The target is a TorD family molecular chaperone from the Terrabacteria group: MMETQTCAGLVSALEGRAAFYDVVAALYYKPLAQEQIDRIAEGGLAAFAGAGELMAEGLHDMERALSKRHSGTRQELAVDFTGAFAGTSSWKGRYATPYESVFTSEEGLLFQDSYHEVYRLYRQNSVRKSPGYDFPDDHLSYLCEFQALLARRAVRSLEANDAECALEQVRLSQHVLHDHILSWFDDFEELALHLVKTRFYRGVLKMSKGFFLFDAEVLADMAEELERL

The starting binder is a 121-residue nanobody, numbered sequentially rather than by an antibody scheme: QVQLVESGGGVVQPGRSLRLSCAASGFTSSFGYMGWYRQAPGKQRELVASILDFSDSTNYADSVKGRFTISRDNSKNTMYLQMNSLKPEDTAVYYCAKTVLVGGFYAQDYWGQGTQVTVSS

Predicted starting complex, target first:
């Protein structure tokens, strides 16, 4: 009874993490389609509210920006995305393209190391580089997709009564979040805030920071709970 | 009230095709994903294909890649599974499922009642 209730709560939380990482991955991957804009404007992200002040502020900024959407809004957001995250605009000679390797070296000498570490993680965990891989493996959207994958693997492990395997996935999620996302996200955000022009994308950056900080706490709690199983 | 209703199952010969439909109703604007699962007698339920609510990205089990295609028509709130080149090992009850975020980082799963697909020679 108690272990069954504990596992159901863990599964629900892991699936929620996976779903939110899917959203974050999409937000940094390419400009939003009109349907995605409309779903956010209509309160589609409200289910994610309740995770700390910074994340809630970012979500509110995103929704408020889109409450005044019009026929030109998709194009405005696409231009902003392209300038800030796709490398068509710079701030003092620097580009806020969201790759770990861009932000983990002062001289560029470490680009290969962080790329190789991420590539090795994907290979060791049987990650298929399925359709349309135009970005290096250390792109933030791919790191977020990997987090979603690990959360779903943990769910399957729990459903198979394999708490040890689920813990391994959660521990790997902690490693990726700490060493391959949070290690550089503040530097990325600082630069990106000089480049984004819309309240929407300033909100995305704020929401993302709040989410990653909150998720670090969630993962620690999950790991501790899984160790007791 | 939320509801998922599958249709399109049946008995077919190997090599033939079927198209499953899943009509969703009662769901408000939300994020998560939808998918098709299947369960053969005596086996665990397995994911066949999924489609993300926000990005429309799809994922497939290895055993169905290249043969099955998941799609969605948001104007009709309906998800489809086109199953081509069917094999006897595809015989199972197929379930439509939707995972929806319900606050914080928690999710709620919703399941249809299932539709039988039988592939026999």
């Amino acid at each position: 009874m108690m272990e069954t209730q504990t596992c159901a709560g863990l599964v629900s939380a892991l699936e929620g993490r996976a779903a939110f990482y899917d959203v974050v991955a999409a937000l940094y991957y390419k400009p939003l389609a009109q349907e995605q804009i409309d779903r956010i404007a209509e309160g589609g992200l409200a289910a994610f509210a309740g995770a700390g002040e910074l994340m809630a502020e970012g979500l509110h900024d995103m929704e408020r920006a889109l409450s005044k959407r019009h026929s030109g809004t998709r194009q405005e957001l696409a231009v902003d995305f392209t300038g800030a995250f796709a490398g068509t605009s710079s701030w003092k000679g620097r580009y806020a393209t969201p790759y770990e390797s861009v932000f983990t070296s002062e001289e560029g000498l470490l680009f290969q190391d962080s790329y190789h570490e991420v590539y090795r993680l994907y290979r060791q965990n049987s990650v298929r580089k399925s359709p349309g891989y135009d970005f290096p493996d250390d792109h933030l959207s791919y790191l977020c997709e990997f987090q979603a994958l690990l959360a779903r693997r943990a769910v399957r492990s729990l459903e198979a009564n394999d708490a040890e395997c689920a813990l391994e996935q959660v521990r790997l999620s902690q490693h990726v979040l700490h060493d391959h996302i949070l290690s550089w996200f503040d530097d990325f955000e600082e630069l990106a805030l000089h480049l984004v022009k819309t309240r929407f994308y300033r909100g995305v950056l704020k929401m993302s920071k709040g989410f990653f900080l909150f998720d670090a706490e969630v993962l620690a709690d999950m790991a501790e709970e899984l160790e007791r199983l | 009230q939320v509801q998922l209703v599958e249709s399109g199952g049946g008995v077919v010969q190997p090599g033939r095709s079927l198209r499953l439909s899943c009509a969703a109703s009662g769901f408000t604007s939300s994020f998560g994903y939808m998918g098709w699962y299947r369960q053969a007698p005596g086996k665990q339920r397995e994911l066949v294909a999924s489609i993300l609510d926000f990005s429309d990205s799809t994922n497939y089990a290895d055993s169905v890649k290249g043969r099955f295609t998941i799609s969605r028509d948001n104007s009709k709130n309906t998800m489809y599974l086109q199953m081509n080149s069917l094999k006897p090992e595809d015989t199972a009850v197929y379930y439509c499922a939707k995972t929806v975020l319900v606050g914080g980082f928690y999710a709620q799963d919703y399941w249809g009642q299932g539709t039988q697909v039988t592939v026999s020679s």

The site is mostly helical. The target offers nonpolar surface around V23, A26 and I40, and again around F48, M55 and F211, with its charged E15, D22, R39 and R152 nearby. All structures and outcomes here come from structure prediction, with no binding measured. Each candidate is made from, and compared with, the best design so far, which I call the parent.

The first candidate combines F54→E in CDR2 with G104→M in CDR3. The nanobody's F54 sits against target V23, A26, L32, Q36 and I40, with a backbone hydrogen bond to Q36, while G104 only grazes target A47 and A49. Computed binding goes down sharply, and no reliable pose emerges. Putting a carboxylate on nonpolar surface is a plausible cause, though the methionine may contribute.

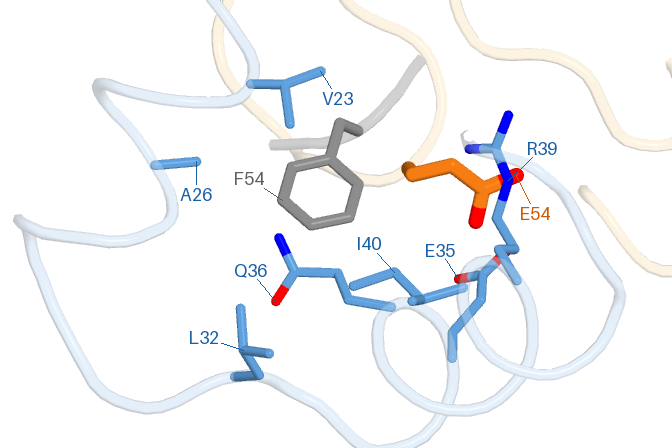
F54→E laid onto the parent's pose, with the old side chain gray, the new one orange, and target residues, including V23, A26 and I40, blue. Here and below, any dashes link polar atoms that lie close in one sampled model; a bond that most other predictions lack is treated as absent in the text.

Next comes F54→Y alone, adding a hydroxyl to the ring that lies against target V23, A26 and I40. It ranks far worse. The complex cannot be modelled with confidence, but I infer that this spot lacks either the room or a polar partner for the hydroxyl.

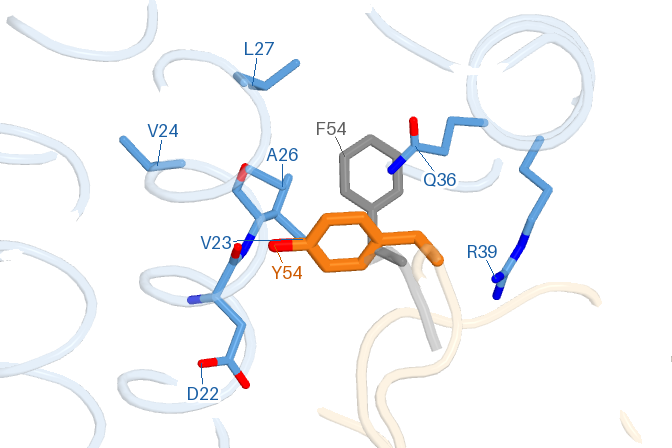
F54→Y laid onto the parent's pose, near target V23, A26 and L27.

The same F54→Y now comes with L101→Y and G103→L in CDR3. L101 rests on target G16, A19 and F48, and G103 brushes target A47. This is a far poorer predicted binder, again without a dependable pose. Tyrosine at 54 could account for that by itself, so we learn little about the other mutations.

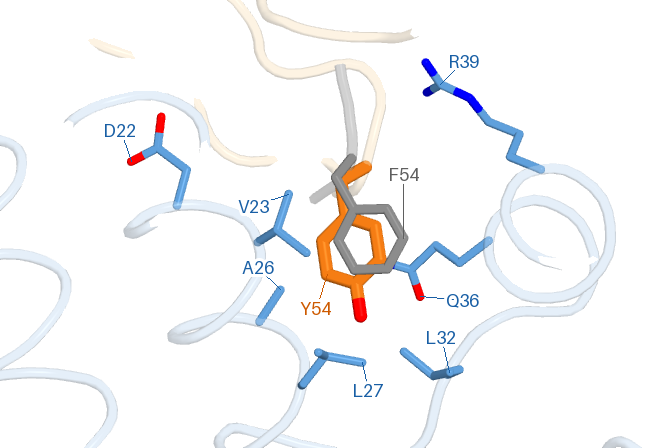
F54→Y placed on the parent's pose, among target V23, L27, L32 and Q36.

D53→Y changes a CDR2 residue whose backbone hydrogen-bonds to target R39. The mutation is predicted to diminish binding. That bond survives, and the nanobody's F54 even gains a backbone bond to the same arginine, so the contacts do not explain the loss.

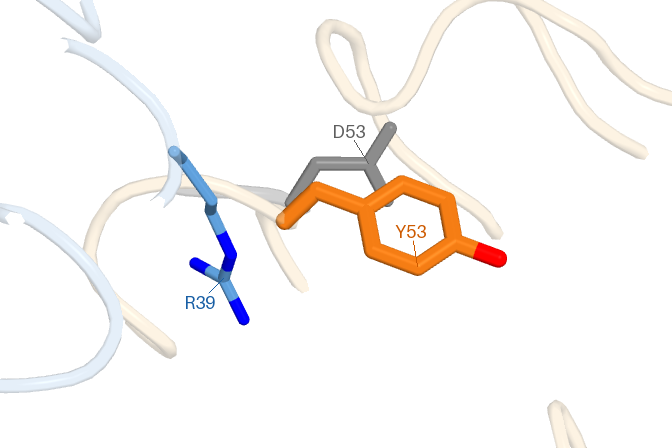
D53→Y beside target R39.

Another candidate pairs D53→H, at that same contact with target R39, with G32→S in CDR1, where the glycine just reaches target A19. It ranks far below the parent and has no trustworthy pose. Position 32 may need glycine's small size or backbone freedom, but I cannot separate that from the effect of histidine.

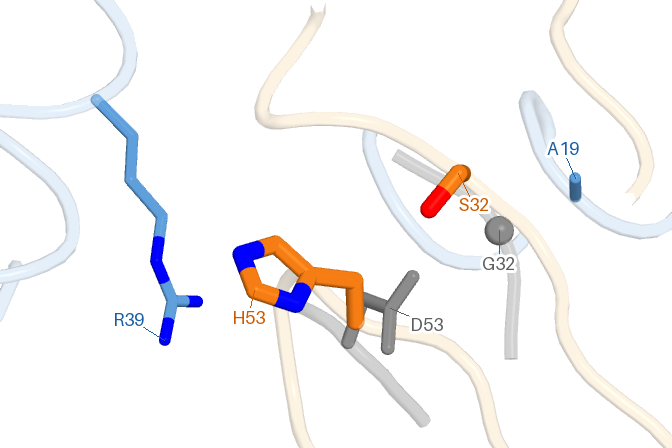
D53→H and G32→S with target A19 and R39.

F31→V, F54→S and A107→V together involve every CDR. F31 contacts target V23, R39, G44, L45 and F48, and F54 covers the adjoining patch. A107 lies against target E15 and hydrogen-bonds through its backbone to target S12. Computed binding falls steeply, leaving the placement uncertain. Removing both rings probably strips away much hydrophobic contact, although no single mutation can be blamed.

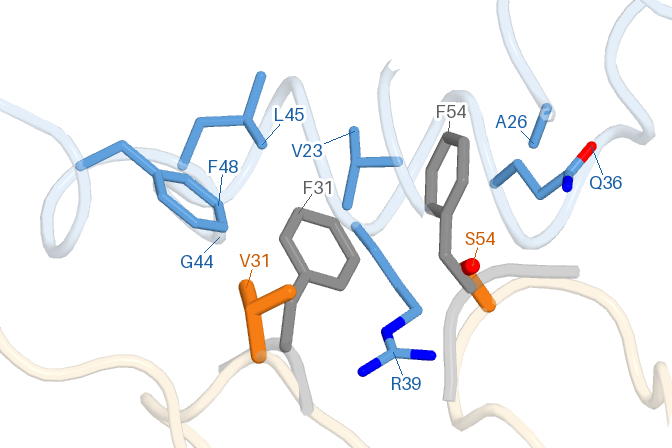
F54→S and F31→V laid onto the parent's pose, near target V23, A26, L45 and F48.

D53→L puts an aliphatic side chain on the residue whose backbone meets target R39. This is predicted to boost binding, and the candidate becomes the parent. The bond holds and F54 gains its own backbone bond to target R39, while F31 loses its packing against that arginine and T99 against target E15. Since D53→Y gains the same bond and ranks worse, the bond is not a sufficient explanation. Leucine may simply suit the loop's conformation better than aspartate or an aromatic ring.

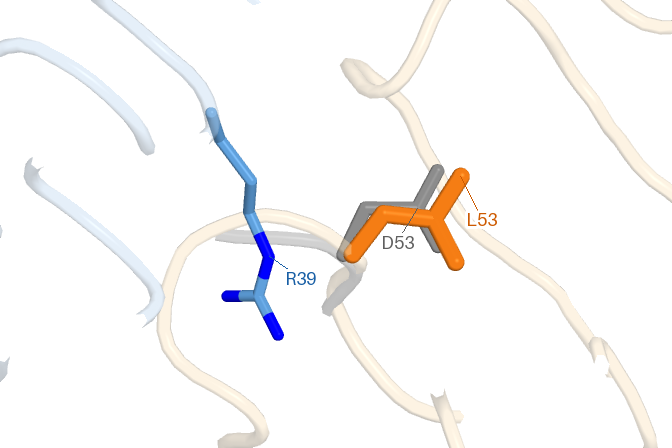
D53→L next to target R39.

On this parent, F54→Y is combined with F105→L. F54 still occupies its patch, and F105 in CDR3 nestles among target F20, F48, A51, M55, F211 and F214. The result is a much poorer predicted binder with no credible pose. Leucine might underfill that aromatic pocket, but the accompanying tyrosine prevents any firm conclusion.

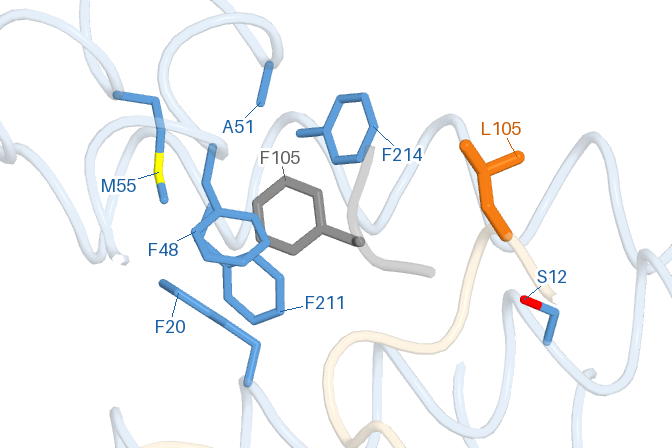
F105→L laid onto the parent's pose, among target F20, F48, M55, F211 and F214.

F31→G removes a CDR1 ring that, in this parent, leans on target V23 and L45. Computed binding drops a long way, and the nanobody can no longer be placed reliably. This mutation stands alone, so position 31 matters in itself, probably through hydrophobic contact and perhaps because glycine loosens the loop.

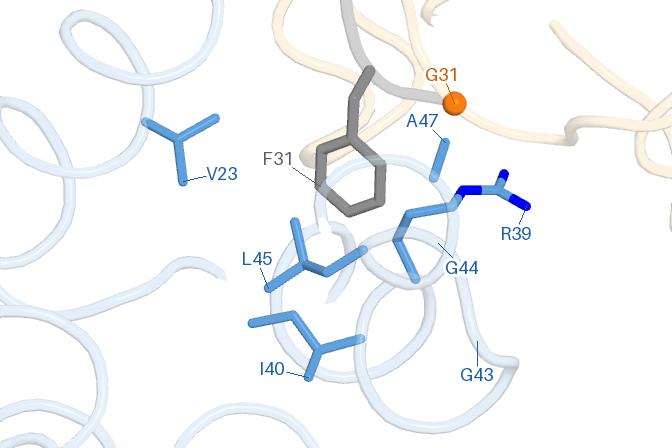
F31→G with target V23, G43 and L45.

L101→T and A107→S make CDR3 more polar. L101 now covers target G16, A19, F20 and F48, while A107 adjoins target S12 and E15. The pair ranks far worse and gives no convincing complex. I suspect the shorter, polar threonine is a poor match for the surface that leucine covers, though the serine could share responsibility.

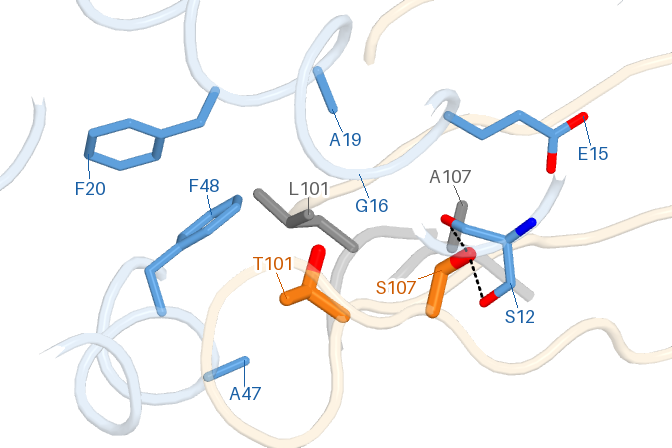
A107→S and L101→T near target S12, E15, A19 and F48.

V102→S alters a CDR3 residue in glancing contact with target F48. Predicted binding is essentially unchanged, and the parent stays. The serine skims target A47 and F31 picks up target F48, while F54 loses its backbone bond to target Q36 and L101 its contact with target F20. Position 102 seems peripheral enough to accept either side chain.

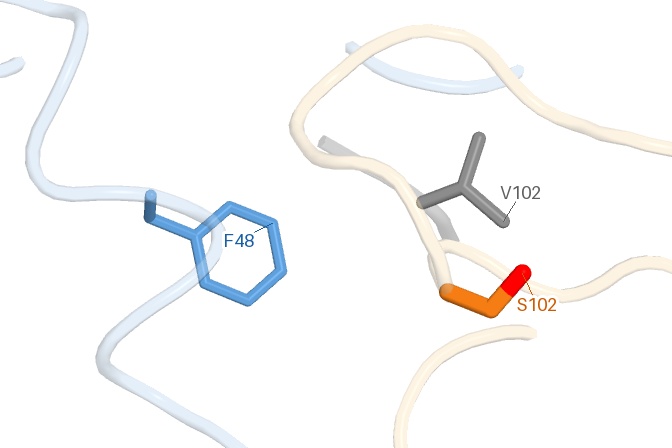
V102→S beside target F48.

G32→Y, F54→Y and G104→F come next. F54 is in its usual patch, G32 lightly meets target A19, and G104 lies at the edge of target A47 and F48. Together they are predicted to diminish binding greatly, and the pose is unresolved. Rings in place of glycines could crowd the interface, but tyrosine at 54 again confounds the reading.

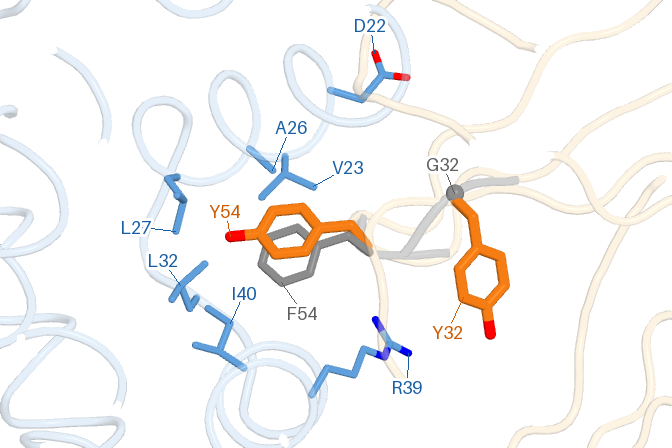
F54→Y and G32→Y laid onto the parent's pose, near target D22, V23, A26 and I40.

Y33→K and L52→R add positive charge to CDR1 and CDR2. In this parent Y33 makes only slight contact with target E15 and R152, and L52 lies against target D22. The candidate ranks worse. R52 forms salt bridges with target D22 and E145, but both new side chains sit close to target R152, and that repulsion may outweigh the gain.

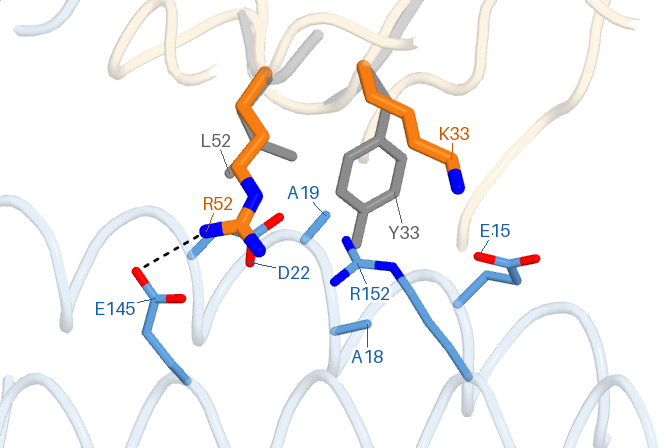
L52→R and Y33→K with target E15, D22, E145 and R152.

L52→K is then paired with G103→S, replacing the leucine on target D22 and a glycine that grazes target A47 and F48. Computed binding goes up, and both mutations pass into the parent. K52 keeps the packing and adds a salt bridge to target D22, though it is near target R152, while S103 remains marginal. The bridge is the likelier contributor, perhaps paying off here because there is no extra positive charge at 33, but neither mutation is tested alone.

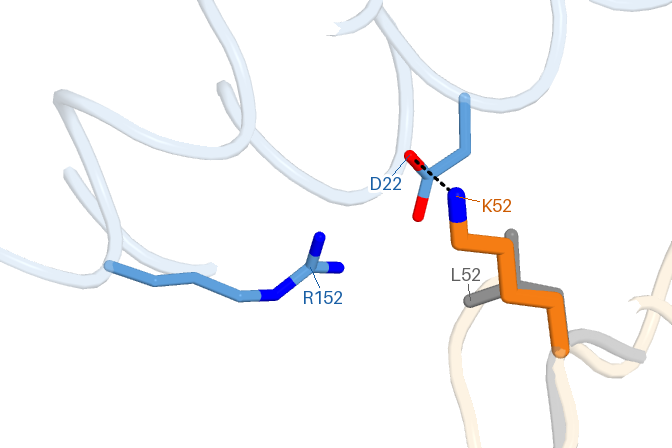
L52→K with target D22 and R152.

Y33→D replaces a tyrosine that now lies against target E15 and R152 and hydrogen-bonds to the glutamate. It ranks about level with the parent and is not kept. The aspartate trades those contacts for a salt bridge to target R152, while the nanobody's D56 comes near the like-charged target E35. Gains and losses may roughly cancel.

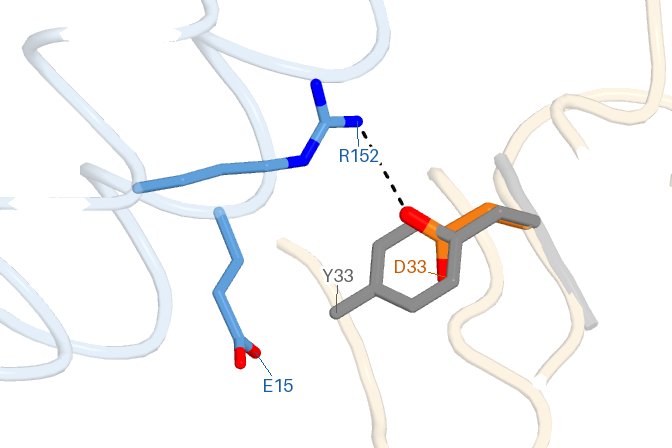
Y33→D with target E15 and R152.

Y33→T, T99→K and A107→T all change residues touching target E15, with Y33 also on target R152 and A107 backbone-bonded to target S12. This is a better predicted binder, and all three are kept. K99 forms a salt bridge with target E15, and T107 hydrogen-bonds to it while preserving the backbone bonds to target S12. T33 only brushes target D22 and R152, and S103 settles against target A47. Better pairing with the glutamate is the likely reason, though the credit cannot be divided.

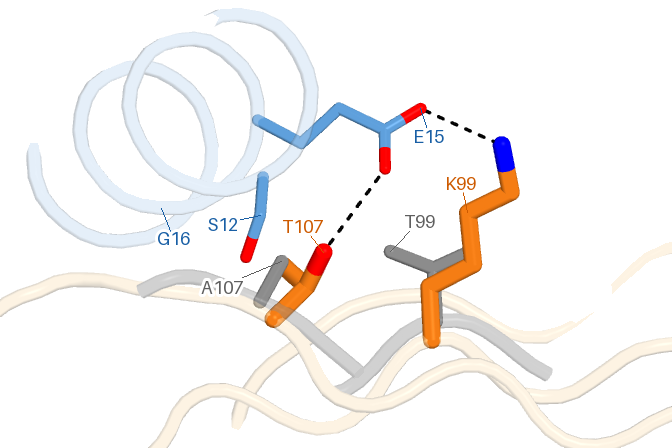
A107→T and T99→K near target S12, E15 and G16.

That candidate is the best of the run and ranks far better than the start. It carries Y33→T, L52→K, D53→L, T99→K, G103→S and A107→T: QVQLVESGGGVVQPGRSLRLSCAASGFTSSFGTMGWYRQAPGKQRELVASIKLFSDSTNYADSVKGRFTISRDNSKNTMYLQMNSLKPEDTAVYYCAKKVLVSGFYTQDYWGQGTQVTVSS

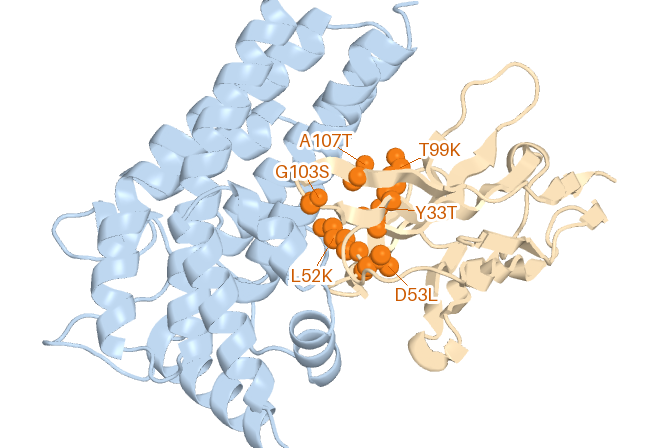
The whole final complex, with the target pale blue, the nanobody pale orange and the side chains that differ from the start as orange spheres.

For this target, the predictions favor a hydrophobic core with matched polar residues around it. The clearest preferences are for phenylalanine at binder positions 31 and 54, on the surface around target V23. The nanobody's L101 and F105 cover the region around target F20 and F48 and look worth keeping, though they are only ever mutated in combination. Leucine is the preferred residue among those tried at 53.

Around that core, the better-ranked combinations place lysine at 52 against target D22, and lysine at 99 and threonine at 107 against target E15, with the backbone bonds to target S12 intact. Binder positions 33 and 102 allow some latitude. The predictions argue against tyrosine at 53 or 54 and against removing the ring at 31. More tentatively, they disfavor polar residues at 54 or 101, replacing the glycines at 32 and 104, and putting positive charge at both 33 and 52 beside target R152.